Nanobody design against a viral metagenome terminase

The binder covered a leucine-rich helical face of the target, a terminase sequence from a viral metagenome, together with the extended strand near its N-terminus. All structures and outcomes here were computed, and none has been tested in the laboratory.

Target sequence: MATDSYTYGLSREEGQRLLVYRRALSAARTLLPHSPATHEVTAALSLALLDLLNLRDERRRDESRHQEEEHVEAMREEASRG

Starting nanobody: QVQLQESGGGLVQAGGSLRLSCAASGSHYEDSIMGWYRQAPGKQRELLASIFLNEPEEYADSVKDRFTISRDNAKNTVYLQINSLKPEDTAVYYCNSLYMLGPFILIAYWGQGTQVTVSS

Residues are numbered sequentially along each chain, without an antibody numbering scheme. In the starting model, the binder's CDR3 paired backbone to backbone with the target's Asp4 to Leu10, while side chains from all three CDRs lay against the helices. Every mutation is in the binder, and each candidate was compared with the parent sequence, the best design up to that point.

The first candidate was Asn96→Trp + Ile107→Tyr, in CDR3. Asn96 had grazed the target's Leu53, and Ile107 its Tyr6 and Thr7. In simulations, this variant was predicted to bind far less favorably than the parent. No reliable pose emerged, perhaps because one or both rings lacked room.

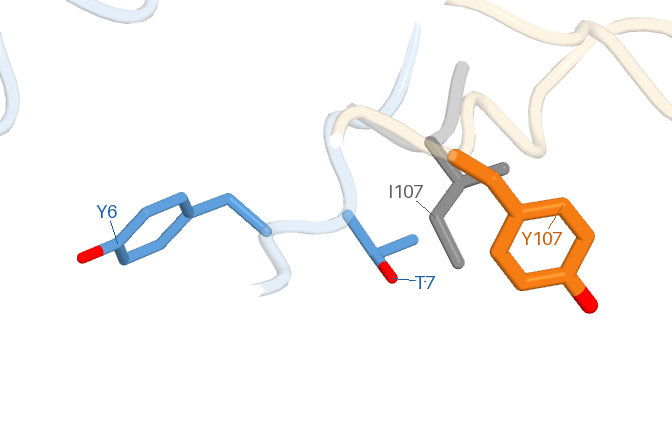
Ile107→Tyr, laid onto the parent's pose near Tyr6 and Thr7, with the old side chain gray, the new one orange and target residues blue. Throughout, dashed lines are the polar contacts of just the one model drawn; the text goes by what most predictions agree on, which may be fewer bonds.

The binder was next altered by Asn96→Tyr + Pro103→Arg, where the proline had brushed the target's Leu10 and Gly15. Its predicted grip loosened greatly, and the model could not place it with confidence. A ring at 96 was again a suspect, as was a positive charge near the target's Arg12 and Arg22.

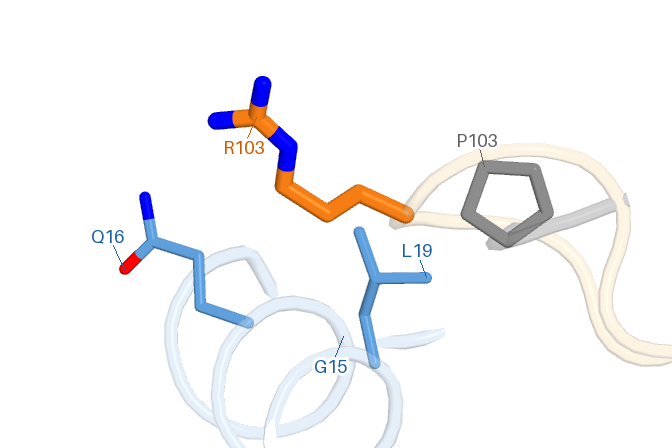
Pro103→Arg beside the target's Gly15, Gln16 and Leu19.

Asn96→Trp + Leu98→Ile involved a leucine that lay against the target's Leu49, Leu50 and Leu53. The pair severely impaired predicted binding and left the pose uncertain. Bulk at 96 was the common thread so far, although isoleucine's branch near the backbone may also have fitted the leucine patch poorly.

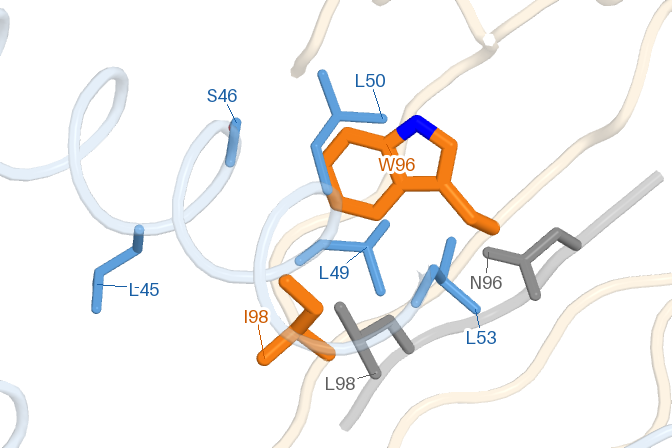
Leu98→Ile and Asn96→Trp by the target's Leu49, Leu50 and Leu53.

In Glu57→Ala + Phe104→Tyr, the CDR2 glutamate had no lasting target contact, while Phe104 made a backbone hydrogen bond with the target's Leu10 and rested on Arg12 and Gly15. The modelled complex was more favorable, and this candidate became the parent. Tyr104 kept those contacts and Ala57 stayed clear. Elsewhere, the backbone of binder Gly102 gained a hydrogen bond to target Arg22, and binder Trp110 left target Asp57. The contacts did not show which mutation helped.

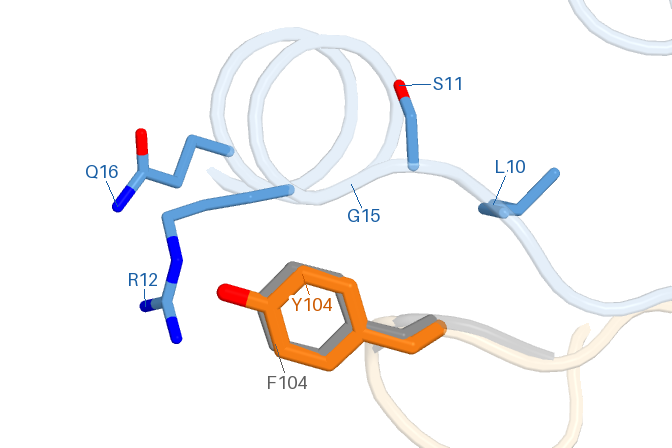
Phe104→Tyr among the target's Leu10, Arg12, Gly15 and Gln16.

Ser50→Trp + Pro103→Val replaced a CDR2 serine that hardly reached the target's Leu50 and a proline that skimmed its Leu10, Gly15 and Arg22. The predicted grip tightened, and both mutations were carried forward. Trp50 hydrogen-bonded to target Ser46 and covered Leu47 and Leu50, while Val103 settled on Gly15. The hydrogen bond to target His39 passed from binder Glu55 to Glu58. Tryptophan plausibly suited this spot because it can bury leucines while donating a hydrogen bond.

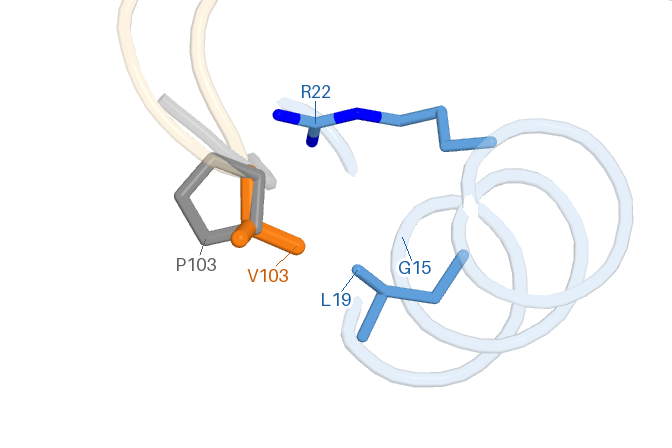
Pro103→Val near the target's Gly15, Leu19 and Arg22.

Trp50→Ser + Leu106→Ala removed that tryptophan and shortened a CDR3 leucine that paired with the backbone of target Tyr8 and touched Leu10. Predicted binding fell sharply, with no dependable pose. Earlier parents had docked with Ser50, so the loss of hydrophobic bulk at 106 probably contributed.

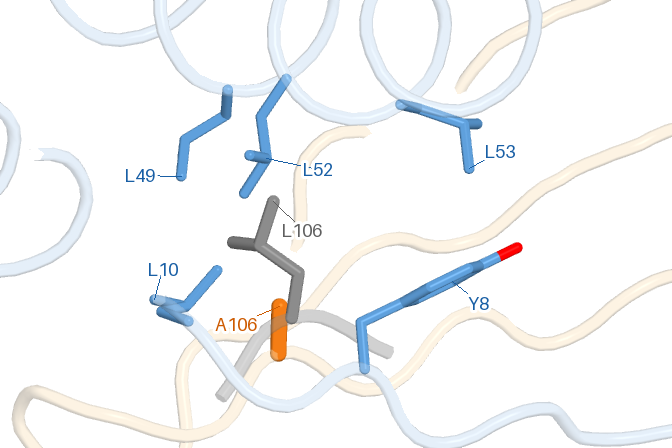
Leu106→Ala facing the target's Tyr8, Leu10 and Leu52.

Met100→Ile + Ala108→Ile changed a methionine lying on the target's Arg22 and Leu49 and an alanine paired with the backbone of its Tyr6. The variant was expected to bind much less favorably and found no convincing pose. Isoleucine may have been too short at 100, too bulky at 108, or both.

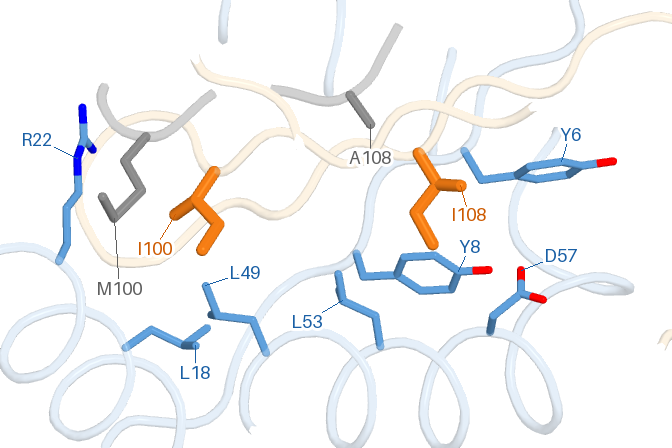
Ala108→Ile and Met100→Ile with the target's Tyr6, Tyr8, Arg22 and Leu49.

With Phe52→Glu + Asn96→Arg, charges replaced a CDR2 ring seated on the target's Thr42, Leu45 and Ser46 and the asparagine beside its Leu53. The computed hold was far weaker and the placement unreliable. Burying charge against this largely nonpolar face was likely costly.

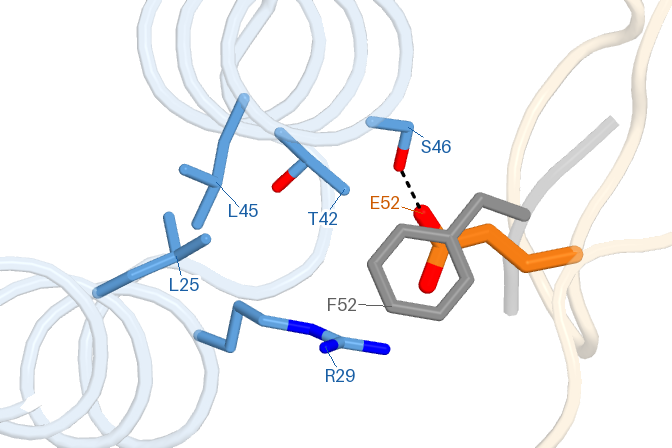
Phe52→Glu near the target's Thr42, Leu45 and Ser46.

Phe52→Trp + Tyr109→Phe altered the same ring and a CDR3 tyrosine resting on the target's Thr3 and Ser5. Predicted binding stayed about level, so the parent was retained. Trp52 additionally reached target Leu25 and Leu49, Phe109 kept the tyrosine's contacts, and binder Glu55 lost touch with target Thr38. Both sites seemed to tolerate another aromatic, with no net reward for the wider contact.

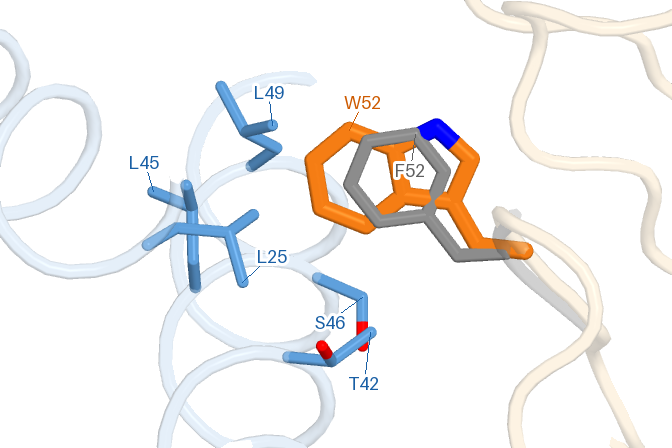
Phe52→Trp against the target's Leu25, Thr42, Leu45, Ser46 and Leu49.

Met100→Ile + Gly102→Asn affected the residues that met the target's Arg22, through the methionine's side chain and the glycine's backbone. Modelled binding was far less favorable. Ile100 touched only target Leu49, and Asn102 merely grazed Arg22, without the hydrogen bond. Holding that arginine may have required methionine's reach, glycine's backbone freedom, or both.

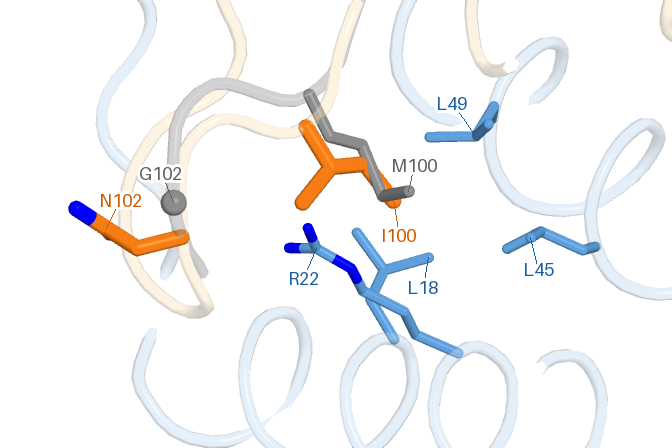
Met100→Ile and Gly102→Asn around the target's Arg22 and Leu49.

The binder was then altered by Leu53→Asp + Tyr109→Gly. Its Leu53, in CDR2, had leaned on the target's Leu25 and Arg29, and Tyr109 on Thr3 and Ser5. The expected grip slackened greatly, and no trustworthy pose remained. Any attraction between aspartate and Arg29 apparently failed to offset the lost packing, and glycine may have destabilized the paired strand.

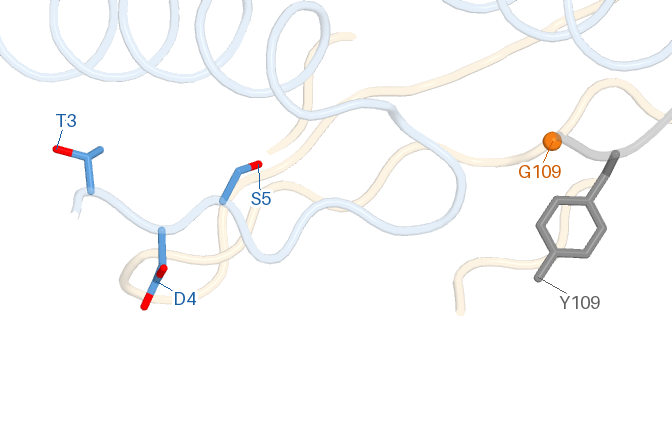
Tyr109→Gly beside the target's Thr3, Asp4 and Ser5.

Glu55→Asn + Leu106→Ile replaced a glutamate lying on the target's Thr38 and Thr42 and the leucine beside its Tyr8 and Leu10. The pair improved predicted binding and became the parent. Asn55 hydrogen-bonded to the backbone of target His39 and packed against His39 and Thr42, although binder Glu58 lost its bond to that histidine. Ile106 kept the strand pairing and the Leu10 contact, adding packing on target Tyr8 and Leu52. Asparagine can donate a hydrogen bond where glutamate cannot, and isoleucine suits strands, so either could have helped.

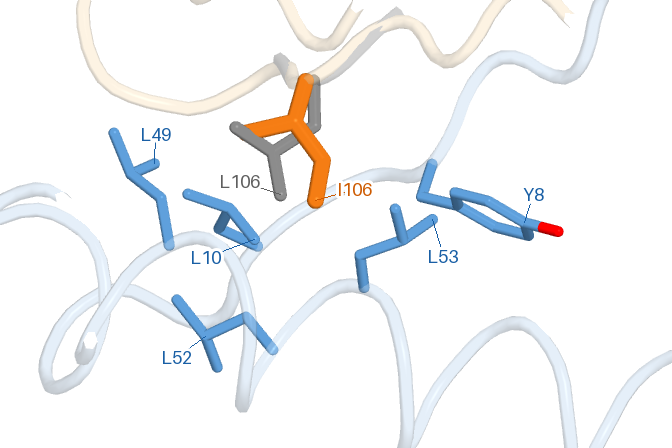
Leu106→Ile among the target's Tyr8, Leu10, Leu49 and Leu52.

Ile106→Val + Ala108→Leu trimmed that isoleucine and enlarged the alanine, which by now touched target Leu53 as well as pairing with Tyr6. The variant was predicted to bind less favorably than the parent. Both backbone pairings survived, but Val106 gave up packing on target Tyr8 and Leu52, while Leu108 met Tyr8, Leu53 and Leu55. The binder's Ile33 and Leu98 lost target Leu50, suggesting that the redistributed bulk disturbed the helical contact.

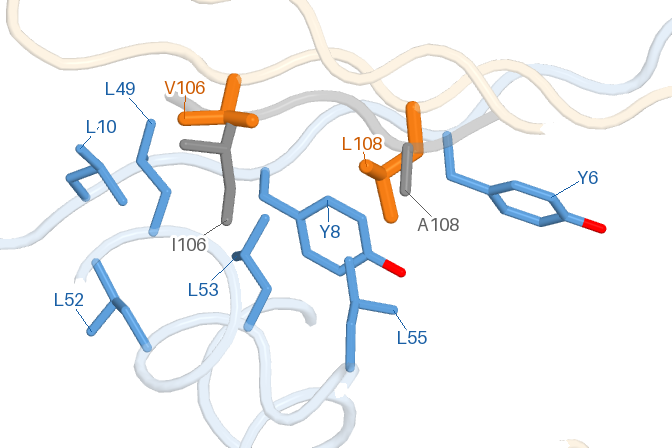
Ile106→Val and Ala108→Leu by the target's Tyr8, Leu52, Leu53 and Leu55.

Asn55→Gly + Ile105→Thr removed the side chain bonded to target His39 and changed one only lightly touching Thr7, Tyr8 and Leu10. The modelled grip loosened. Gly55 scarcely reached His39 or Thr42, Thr105 remained peripheral, and binder Ile106 slipped off target Leu52. The missing hydrogen bond was a plausible cause.

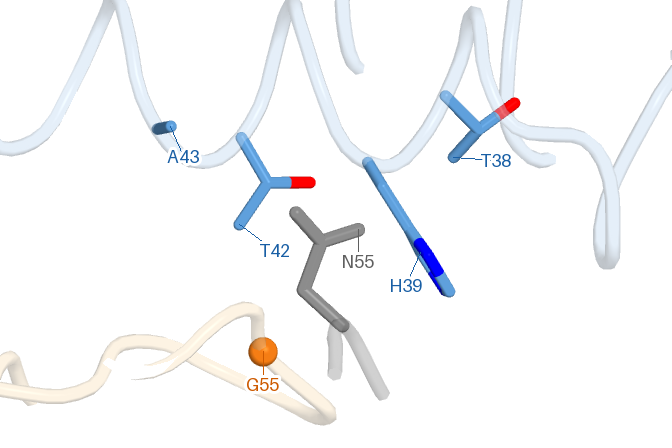
Asn55→Gly near the target's His39 and Thr42.

In Leu53→Tyr + Tyr104→Phe, the binder's leucine had touched target Arg29 and Thr42. The tyrosine, paired with target Leu10 and lying over Ser11, Arg12 and Gly15, also hydrogen-bonded to Gln16 in this parent. Predicted binding suffered badly, and the pose was unresolved. Phenylalanine could not make the Gln16 bond, but the starting design had docked with it, which cast suspicion on the larger ring at 53.

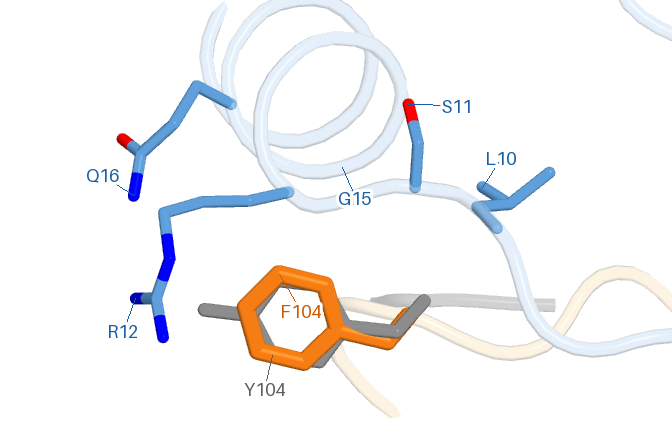
Tyr104→Phe with the target's Ser11, Arg12, Gly15 and Gln16.

Trp50→Ile + Tyr109→Met exchanged the ring on target Ser46, Leu47 and Leu50 and the one on Thr3 and Ser5. The computed complex was far less favorable. Ile50 retained only Leu50 and lost the Ser46 hydrogen bond. Met109 kept the old contacts, although binder Gln3 lost its bond to target Thr3. This hinted that hydrophobicity alone could not replace tryptophan at 50.

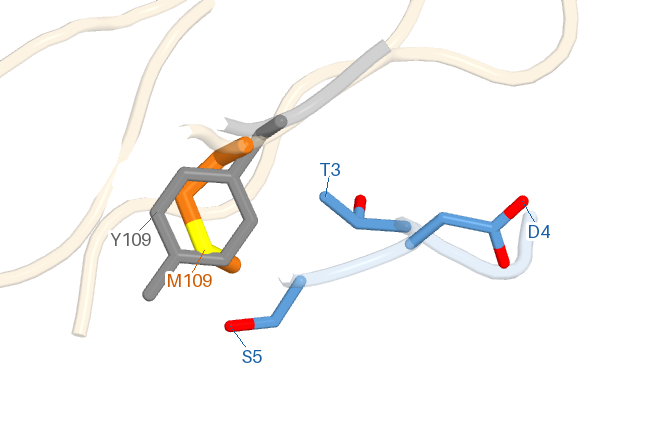
Tyr109→Met beside the target's Thr3, Asp4 and Ser5.

Phe52→Leu + Asn55→Gly reduced CDR2 side chains that together covered the target's His39, Thr42, Leu45 and Ser46. The predicted hold weakened drastically, leaving no credible pose. An earlier Gly55 candidate had still docked, so losing the ring at 52 probably added to the damage.

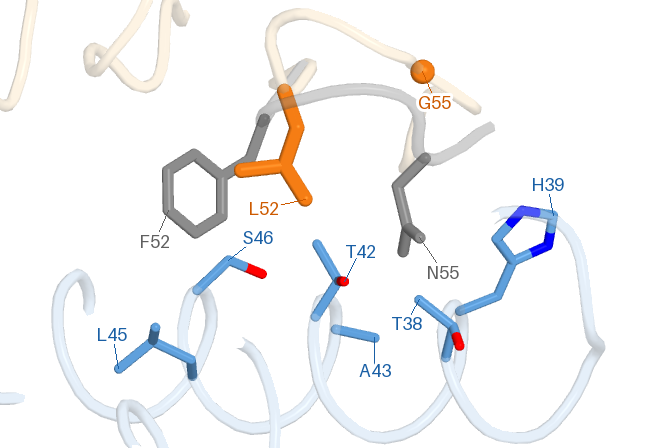
Phe52→Leu and Asn55→Gly, laid onto the parent's pose by the target's His39, Thr42, Leu45 and Ser46.

Phe52→Ile + Leu98→Met replaced the ring on target Thr42, Leu45 and Ser46 and the leucine on Leu49, Leu50 and Leu53. The combination greatly impaired predicted binding. Ile52 reached only Thr42, and Met98 lost Leu49. Neither shape seemed to cover the helix as well as the original.

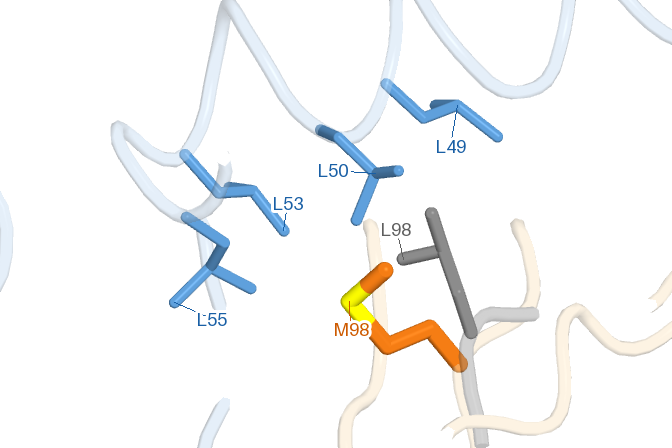
Leu98→Met against the target's Leu49, Leu50 and Leu53.

The best design overall carried Ser50→Trp + Glu55→Asn + Glu57→Ala + Pro103→Val + Phe104→Tyr + Leu106→Ile. It was predicted to bind far better than the start, with a confidently modelled interface.

Final nanobody: QVQLQESGGGLVQAGGSLRLSCAASGSHYEDSIMGWYRQAPGKQRELLAWIFLNNPAEYADSVKDRFTISRDNAKNTVYLQINSLKPEDTAVYYCNSLYMLGVYIIIAYWGQGTQVTVSS

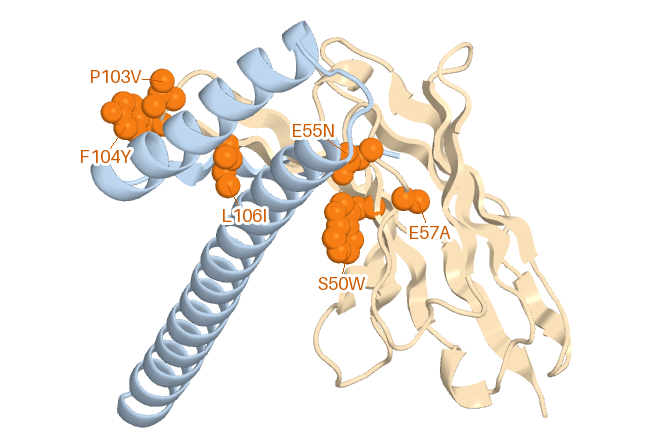
The final complex, with the target pale blue, the binder pale orange and side chains differing from the start as orange spheres.

Mutations always came in pairs, so preferences at single positions remain inferences. Along the target's strand, the predictions favored backbone pairing through binder positions 104, 106, 108 and 110, with tyrosine at 104 reaching target Gln16, isoleucine at 106, a small residue at 108 and an aromatic at 109. On the helices they favored, in the binder, Trp50 for its packing and hydrogen bond, an aromatic at 52, leucines at 53 and 98, and Asn55 against target His39. Binder Met100 and Gly102 held target Arg22, with Val103 nearby. The changes to avoid, by these predictions, were large residues at 96, added charge against the nonpolar face, isoleucine at 100, more bulk at 108, and smaller side chains at 50, 52 or 106.